# A nanobody against the helices of a ParE toxin

An aspartate sits midway along a helix of the ParE toxin from the Verrucomicrobiales parDE type II toxin-antitoxin system, with glutamates nearby and a hydrophobic strip alongside. The starting nanobody covers both kinds of surface. Structures and outcomes here are computed, not measured, so every effect on binding is a prediction.

Target: MAFEVITHPEVLEELDEAMTYLQGRSLWSAERLLGEYDSHIAKITASPSGYHFVYREYRRINLKRFSYHVIYRVRDTSIYVIALAHDKRHPDYWKHHIQDEEQG

Starting nanobody: EVQLVESGGGLVQAGGSLRLSCAASGSTDGFFLKRWYRQAPGKQRELVASITSRGKTKYVDSVKGRFTISRDNAENTLYLQMNSLKPEDTAVYYCWDLTYKGRFKIYWGQGTQVTVSS

Predicted structure:
Amino acid sequence: MAFEVITHPEVLEELDEAMTYLQGRSLWSAERLLGEYDSHIAKITASPSGYHFVYREYRRINLKRFSYHVIYRVRDTSIYVIALAHDKRHPDYWKHHIQDEEQG
Amino acid sequence: EVQLVESGGGLVQAGGSLRLSCAASGSTDGFFLKRWYRQAPGKQRELVASITSRGKTKYVDSVKGRFTISRDNAENTLYLQMNSLKPEDTAVYYCWDLTYKGRFKIYWGQGTQVTVSS
Repeated sequence: MAFEVITHPEVLEELDEAMTYLQGRSLWSAERLLGEYDSHIAKITASPSGYHFVYREYRRINLKRFSYHVIYRVRDTSIYVIALAHDKRHPDYWKHHIQDEEQG
Repeated sequence: EVQLVESGGGLVQAGGSLRLSCAASGSTDGFFLKRWYRQAPGKQRELVASITSRGKTKYVDSVKGRFTISRDNAENTLYLQMNSLKPEDTAVYYCWDLTYKGRFKIYWGQGTQVTVSS
């Protein structure tokens, strides 16, 4: 089954911020983050219901080499990526992304 | 299969201005993030500015208020307006493109030289 991956606009900015932070120490770390992000999206696509719920229909997958996790939900044949969050960020910060999506 | 070509570099006196352009060819569907980087002699390549597909911009502190990143989606062109140039802005400037079509892909331009004389 092929899933469409839909990415919330705020994830663009979160990825930009994460890469910018990591580039301050190594350009290679930023590129490695992108590779890990892609590989974890692939894991989600291969097993969309394989990861634990963190809030309502939203699930979480942790990156391995970086202190970040991806928050997503599955609906029909779509995977909605709602956040790329640093592990130490307030666990509820991304919930306003839900409100943004509902308002369009 | 995106190709990026920078232009607009050159020699300018301190206090002057330049506008860099980065033309993208090939498929630009799924553009996610565009950036300008620069590399001065003997230094590592560093971020200068970024712009998201929704138009949100970010700048390194040393160029804030002097540089402006912008883009023209219809022309697939990224711009960097550089005002109040200083000798420390001397570098090769690179455009950089991040696209997402099921996976991330990074594209780099070949670079354009900017030289700011005192």

That aspartate is the target's D16. Numbering is sequential along each chain, not by an antibody scheme, and every mutation is in the nanobody.

## The acidic helix and the hydrophobic strip

What happens with K58→R and R103→G? K58, in CDR2, forms a salt bridge with the target's D16, while R103, in CDR3, only grazes the target's D38.

Result: The mutant ties with the starting design by the score and is set aside. R58 keeps the bridge and reaches the target's E17, and G103 remains peripheral. Preserving the charge at 58 probably preserves its role.

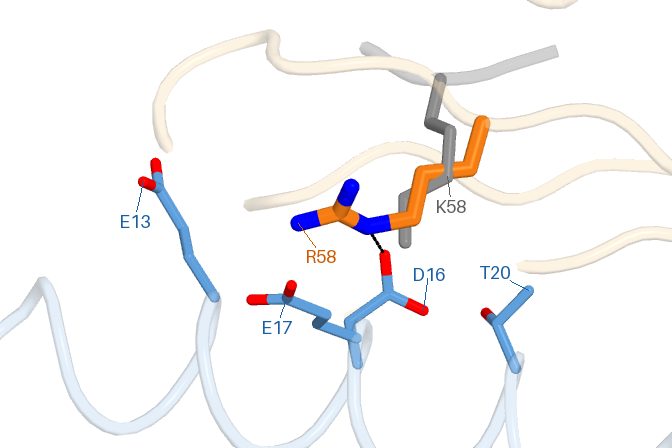
K58→R near the target's E13, D16, E17 and T20, with the old side chain gray, the new one orange and target residues blue. In every panel, a dashed line is a polar contact in that particular model; the text counts only contacts that most of the models share.

How do F32→Q and I106→T fare? F32, in CDR1, lies against the target's L12 and L15, and I106, in CDR3, against its E31 and L34.

Result: The score is about level, so neither is kept. Both polar replacements largely withdraw from the target, but the nanobody's F31 and T52 gain contacts that may compensate.

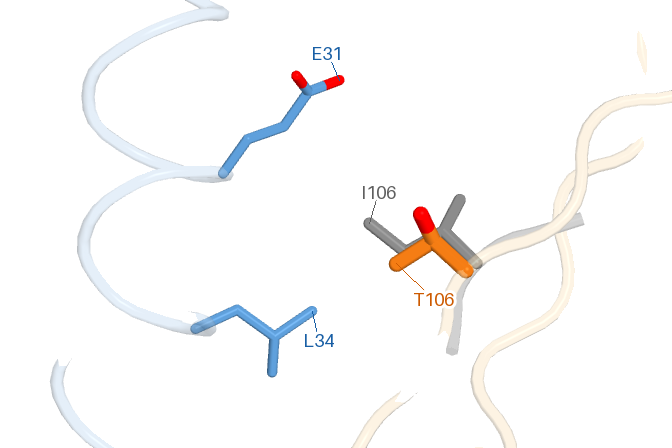
I106→T beside the target's E31 and L34.

What about F32→A with I106→T? The same contacts are at stake, on the target's L12, L15, E31 and L34.

Result: Again the starting design stays, with little difference by the score. A32 still meets the target's L12, as the nanobody's F104 now does, while hydrogen bonds to the target's Q23 disappear. Neither original side chain appears essential.

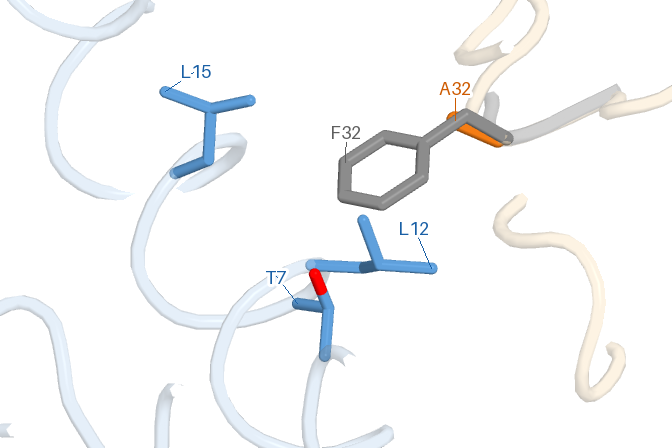
F32→A with the target's T7, L12 and L15.

What do L33→I and F104→W do? L33, in CDR1, rests on the target's D16. F104, in CDR3, spans the target's L15, L34, Y37 and D38.

Result: This mutant is neither superior nor inferior and is not retained. I33 keeps the same contact. W104 trades the target's L15 and L34 for L12 and an extra hydrogen bond to D38, apparently an even exchange.

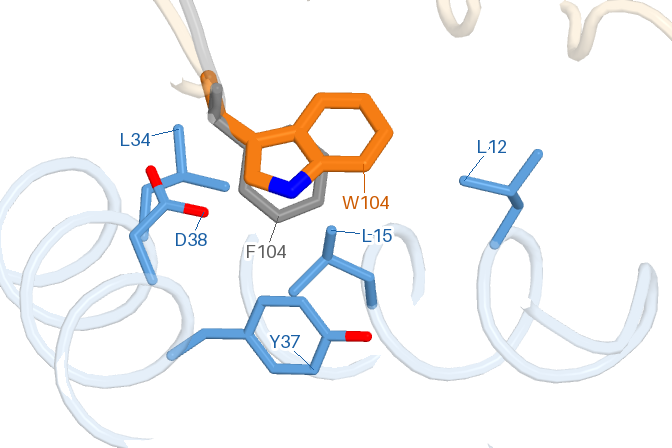
F104→W among the target's L12, L15, L34, Y37 and D38.

## The center of the site

How does the nanobody respond to R35→Y and S53→T? R35, in CDR1, makes a salt bridge with the target's D16 and hydrogen bonds to that residue's backbone, T20 and Q23. S53, in CDR2, brushes the target's L12.

Result: By the score the mutant is inferior, and it cannot be placed reliably. Losing arginine's charge and several hydrogen bonds is the likelier cause, though S53→T is not tested alone.

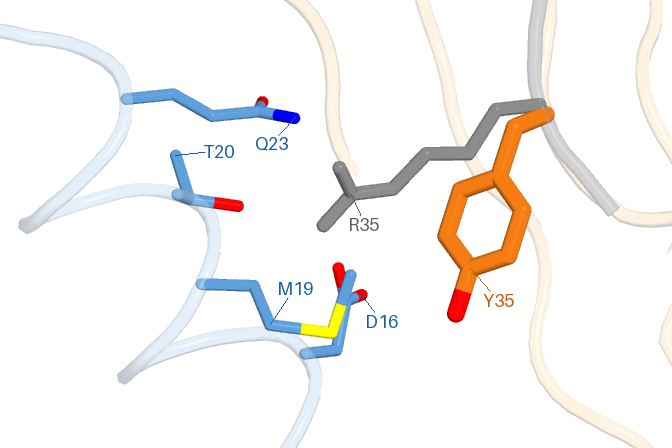
R35→Y overlaid on the earlier design's pose, with the target's D16, M19, T20 and Q23.

What follows from L33→Y, L98→K and R103→T? L33 contacts the target's D16, L98 in CDR3 contacts its L34, and R103 skims its D38.

Result: The combination is far inferior, with no dependable binding orientation. A bulky ring may crowd position 33, and lysine would bring charge to a hydrophobic patch, but their effects cannot be separated.

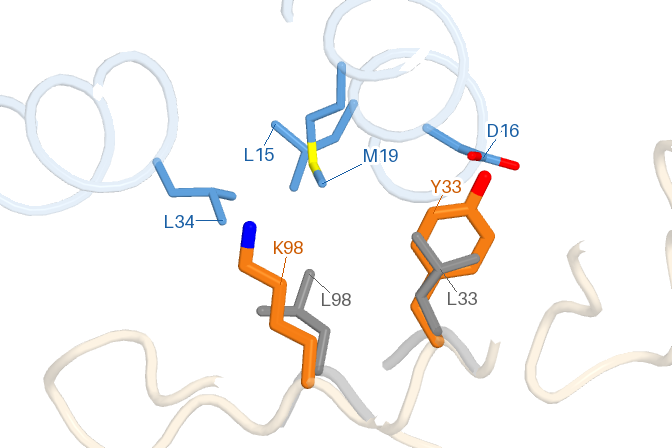
L98→K and L33→Y overlaid on the earlier design's pose, with the target's L15, D16, M19 and L34.

And F31→L with L98→A? F31, in CDR1, has no consistent contact with the target, whereas L98 leans on the target's L34.

Result: Superior by the score, this becomes the best design so far. L31 has no consistent contact in this model, and A98 hardly reaches the target. Elsewhere, the nanobody's R35 gains the target's M19, and its T52 gains E13 and D16. Smaller side chains may let the surfaces settle together, though neither mutation can take sole credit.

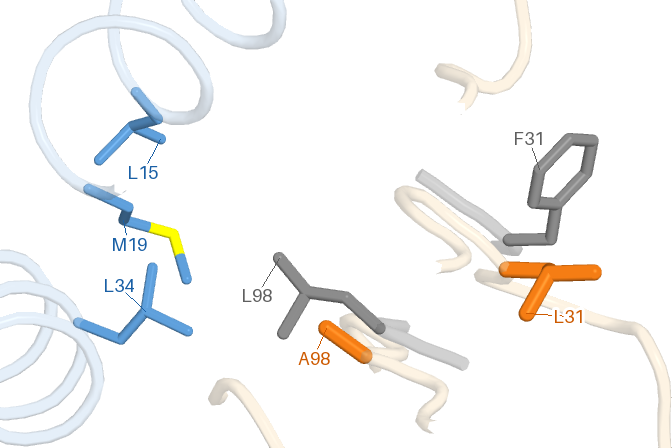
L98→A and F31→L, with the target's L15, M19 and L34.

What comes of L33→K and W96→N? L33 now touches the target's D16 and M19. W96, in CDR3, covers the target's M19 and hydrogen-bonds to its E31.

Result: The pair proves far inferior to the best design so far, and its placement is uncertain. Both mutations remove hydrophobic surface beside the target's M19, which a positive charge near D16 seemingly cannot offset.

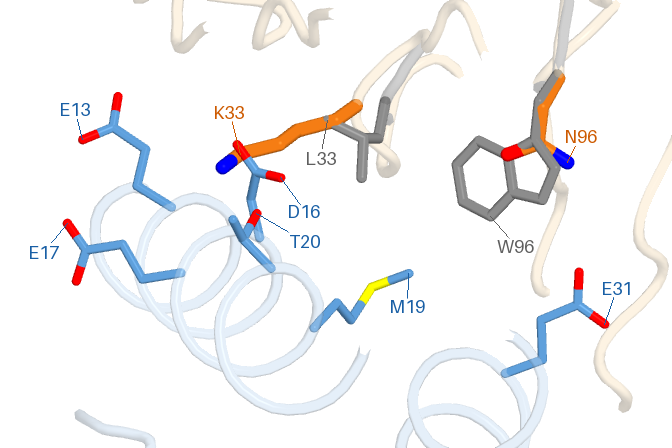
L33→K and W96→N overlaid on the earlier design's pose, with the target's E13, D16, E17, M19, T20 and E31.

## CDR1 and CDR2 along the helix

How does F32→Q fare alongside K56→H? F32 touches the target's L12. K56, in CDR2, lies against the target's E13 and forms a salt bridge with its E17.

Result: The score rates this mutant superior, and both mutations carry forward. H56 hydrogen-bonds to the target's E13, while Q32 mostly leaves L12 and the nanobody's L33 meets it. The new bond may help, but the individual contributions are unresolved.

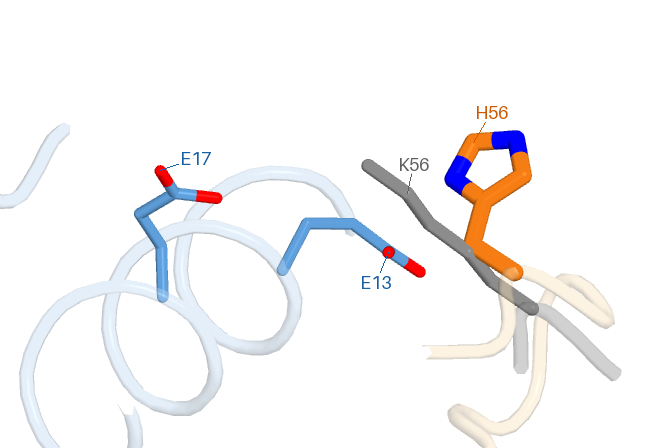
K56→H beside the target's E13 and E17.

What is the effect of L33→H and I106→V? L33 sits against the target's L12, and I106 against its E31 and L34.

Result: This design is far inferior by the score. H33 contacts the target's D16 instead of L12, and V106 scarcely reaches its partners. Since threonine at 106 is tolerated earlier, suspicion falls mainly on the polar ring at 33.

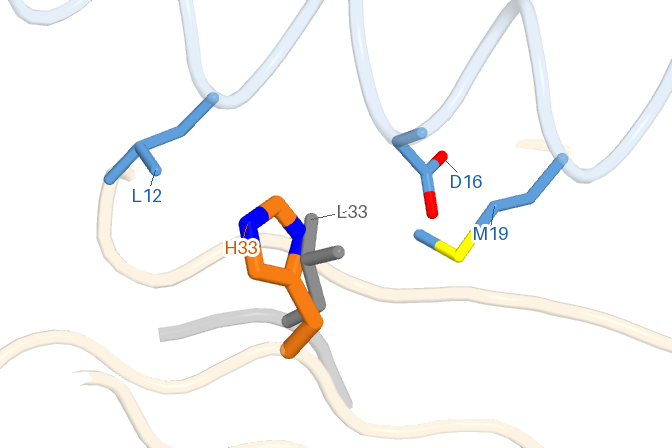
L33→H with the target's L12, D16 and M19.

What changes with T52→L and R54→E, both in CDR2? T52 hydrogen-bonds to the target's E13 and touches D16. R54 contacts the target's P9 and E13 and makes a salt bridge with E10.

Result: The score hardly moves, and the best design so far stands. E54 retains only the target's P9, but L52 adds L12 and the nanobody's K58 gains a bridge to E13. These gains may balance the lost bonds.

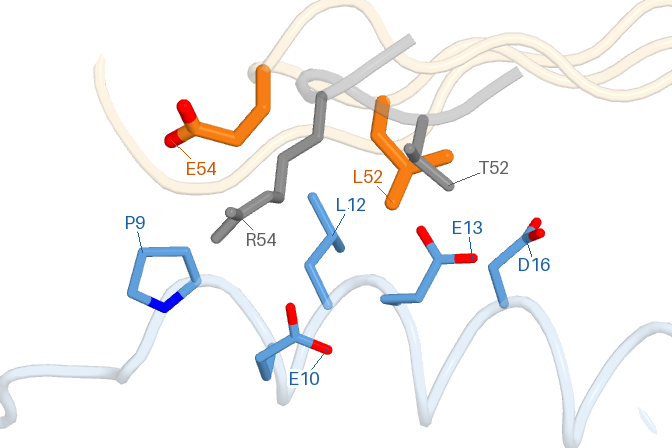
T52→L and R54→E along the target's P9, E10, L12, E13 and D16.

How about L33→E, S53→G and R103→K? L33 contacts the target's L12, while S53 and R103 lightly touch its L12 and D38, respectively.

Result: The mutant comes out far inferior and lacks a reliable modeled position. Glutamate at 33 would put negative charge near the target's D16 and lose hydrophobic contact, a plausible but unisolated cause.

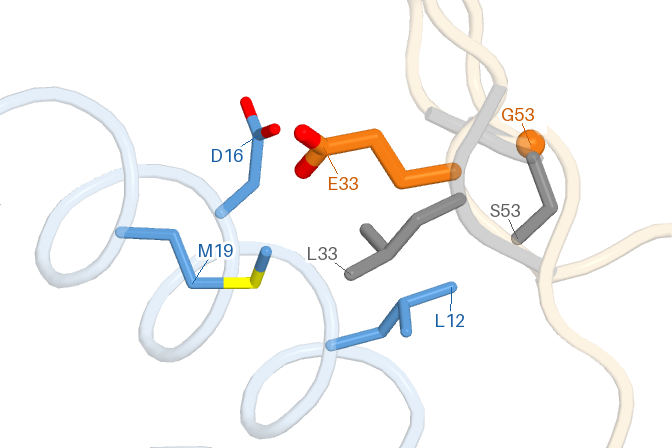
L33→E and S53→G overlaid on the earlier design's pose, with the target's L12, D16 and M19.

## Around the target's D16

What happens with R35→Q and Y100→Q? R35 bonds to the target's D16 and T20 and lies against M19. Y100, in CDR3, grazes the target's V5, Y37, D38 and I41.

Result: By the score, this is far inferior. Q35 keeps just a hydrogen bond to the target's D16, and Q100 gains one to T7. Neutral glutamine probably cannot replace arginine's salt bridge and reach.

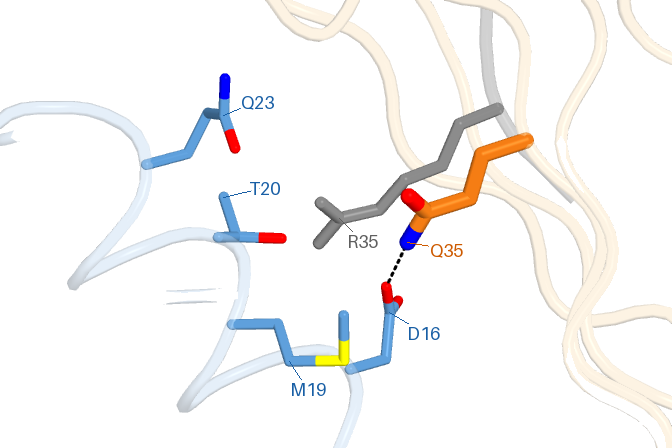
R35→Q with the target's D16, M19, T20 and Q23.

What do L33→M, R35→K and K58→A do together? L33 touches the target's L12. R35 and K58 both form salt bridges with the target's D16 and reach T20; R35 also meets M19, and K58 meets E17.

Result: The triple mutant is inferior, although M33 spreads across the target's L12, L15, D16, M19 and L34. K35 keeps the bridge but loses the hydrogen bonds, and A58 makes no lasting contact. Broader packing apparently does not repay those polar losses.

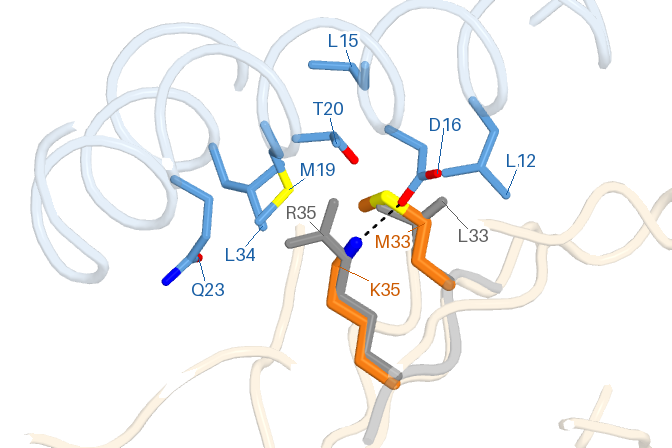
L33→M and R35→K with the target's L12, L15, D16, M19, T20, Q23 and L34.

How do S50→Y and T52→S fare in CDR2? S50 hydrogen-bonds to the target's D16. T52 hydrogen-bonds to the target's E13 and rests against both residues.

Result: The score finds this mutant inferior. Y50 lies on the target's D16 and T20 without the hydrogen bond, and S52 keeps its bond but loses its packing. The ring may be too large for this spot.

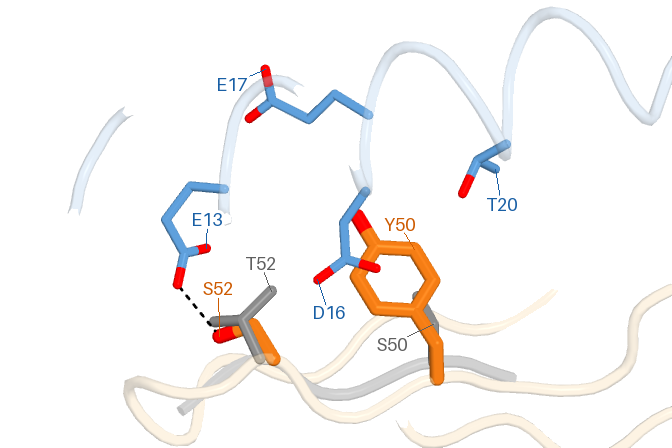
S50→Y and T52→S with the target's E13, D16, E17 and T20.

What follows from L33→I, H56→K and K58→R? L33 touches the target's L12, and H56 hydrogen-bonds to its E13. K58 forms a salt bridge with the target's D16 and contacts E17 and T20.

Result: The mutant is superior by the score, and all three mutations are kept. I33 spans the target's L12, D16 and M19. R58 bridges the target's E13 and D16 and bonds to E13's backbone, while K56 simply rests against E13. L33→I and K58→R each appear earlier in mutants that tie, so any benefit probably depends on their surroundings.

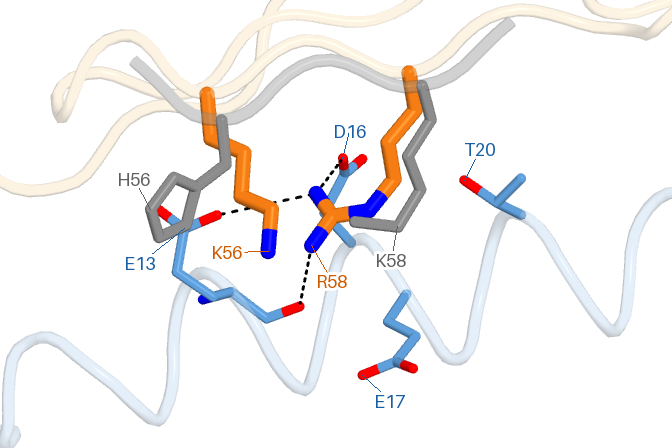
K58→R and H56→K with the target's E13, D16, E17 and T20.

## The whole interface

That last mutant is the best overall, far superior to the start by the score, with moderate confidence in its predicted interface. It carries F31→L, F32→Q, L33→I, K58→R and L98→A, with lysine restored at 56.

Final nanobody: EVQLVESGGGLVQAGGSLRLSCAASGSTDGLQIKRWYRQAPGKQRELVASITSRGKTRYVDSVKGRFTISRDNAENTLYLQMNSLKPEDTAVYYCWDATYKGRFKIYWGQGTQVTVSS

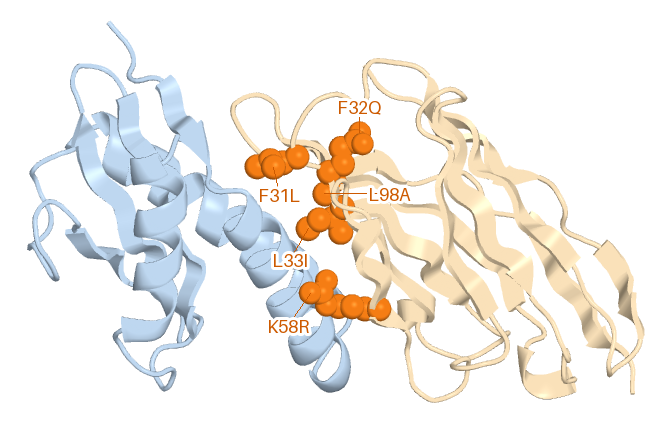
The final complex, with the target pale blue, the nanobody pale orange and side chains that differ from the start as orange spheres.

What does this target want from a binder? The predictions favor surrounding its D16 with arginine at nanobody position 35, a small hydrogen-bonding residue at 50 and a positive side chain at 58. They favor leucine or isoleucine at 33, facing the target's L12 and M19. The nanobody's W96 and an aromatic residue at 104 cover the hydrophobic strip around the target's L34, while alanine suffices at 98. Positions 32, 54 and 106 look more permissive.

The models argue against replacing the nanobody's R35, even with lysine, and against charged or aromatic residues at 33. They also suggest avoiding bulk at 50, a small polar residue at 96 and charge at 98. Because the mutations always come in groups, the advice drawn from a single mutant is the least certain.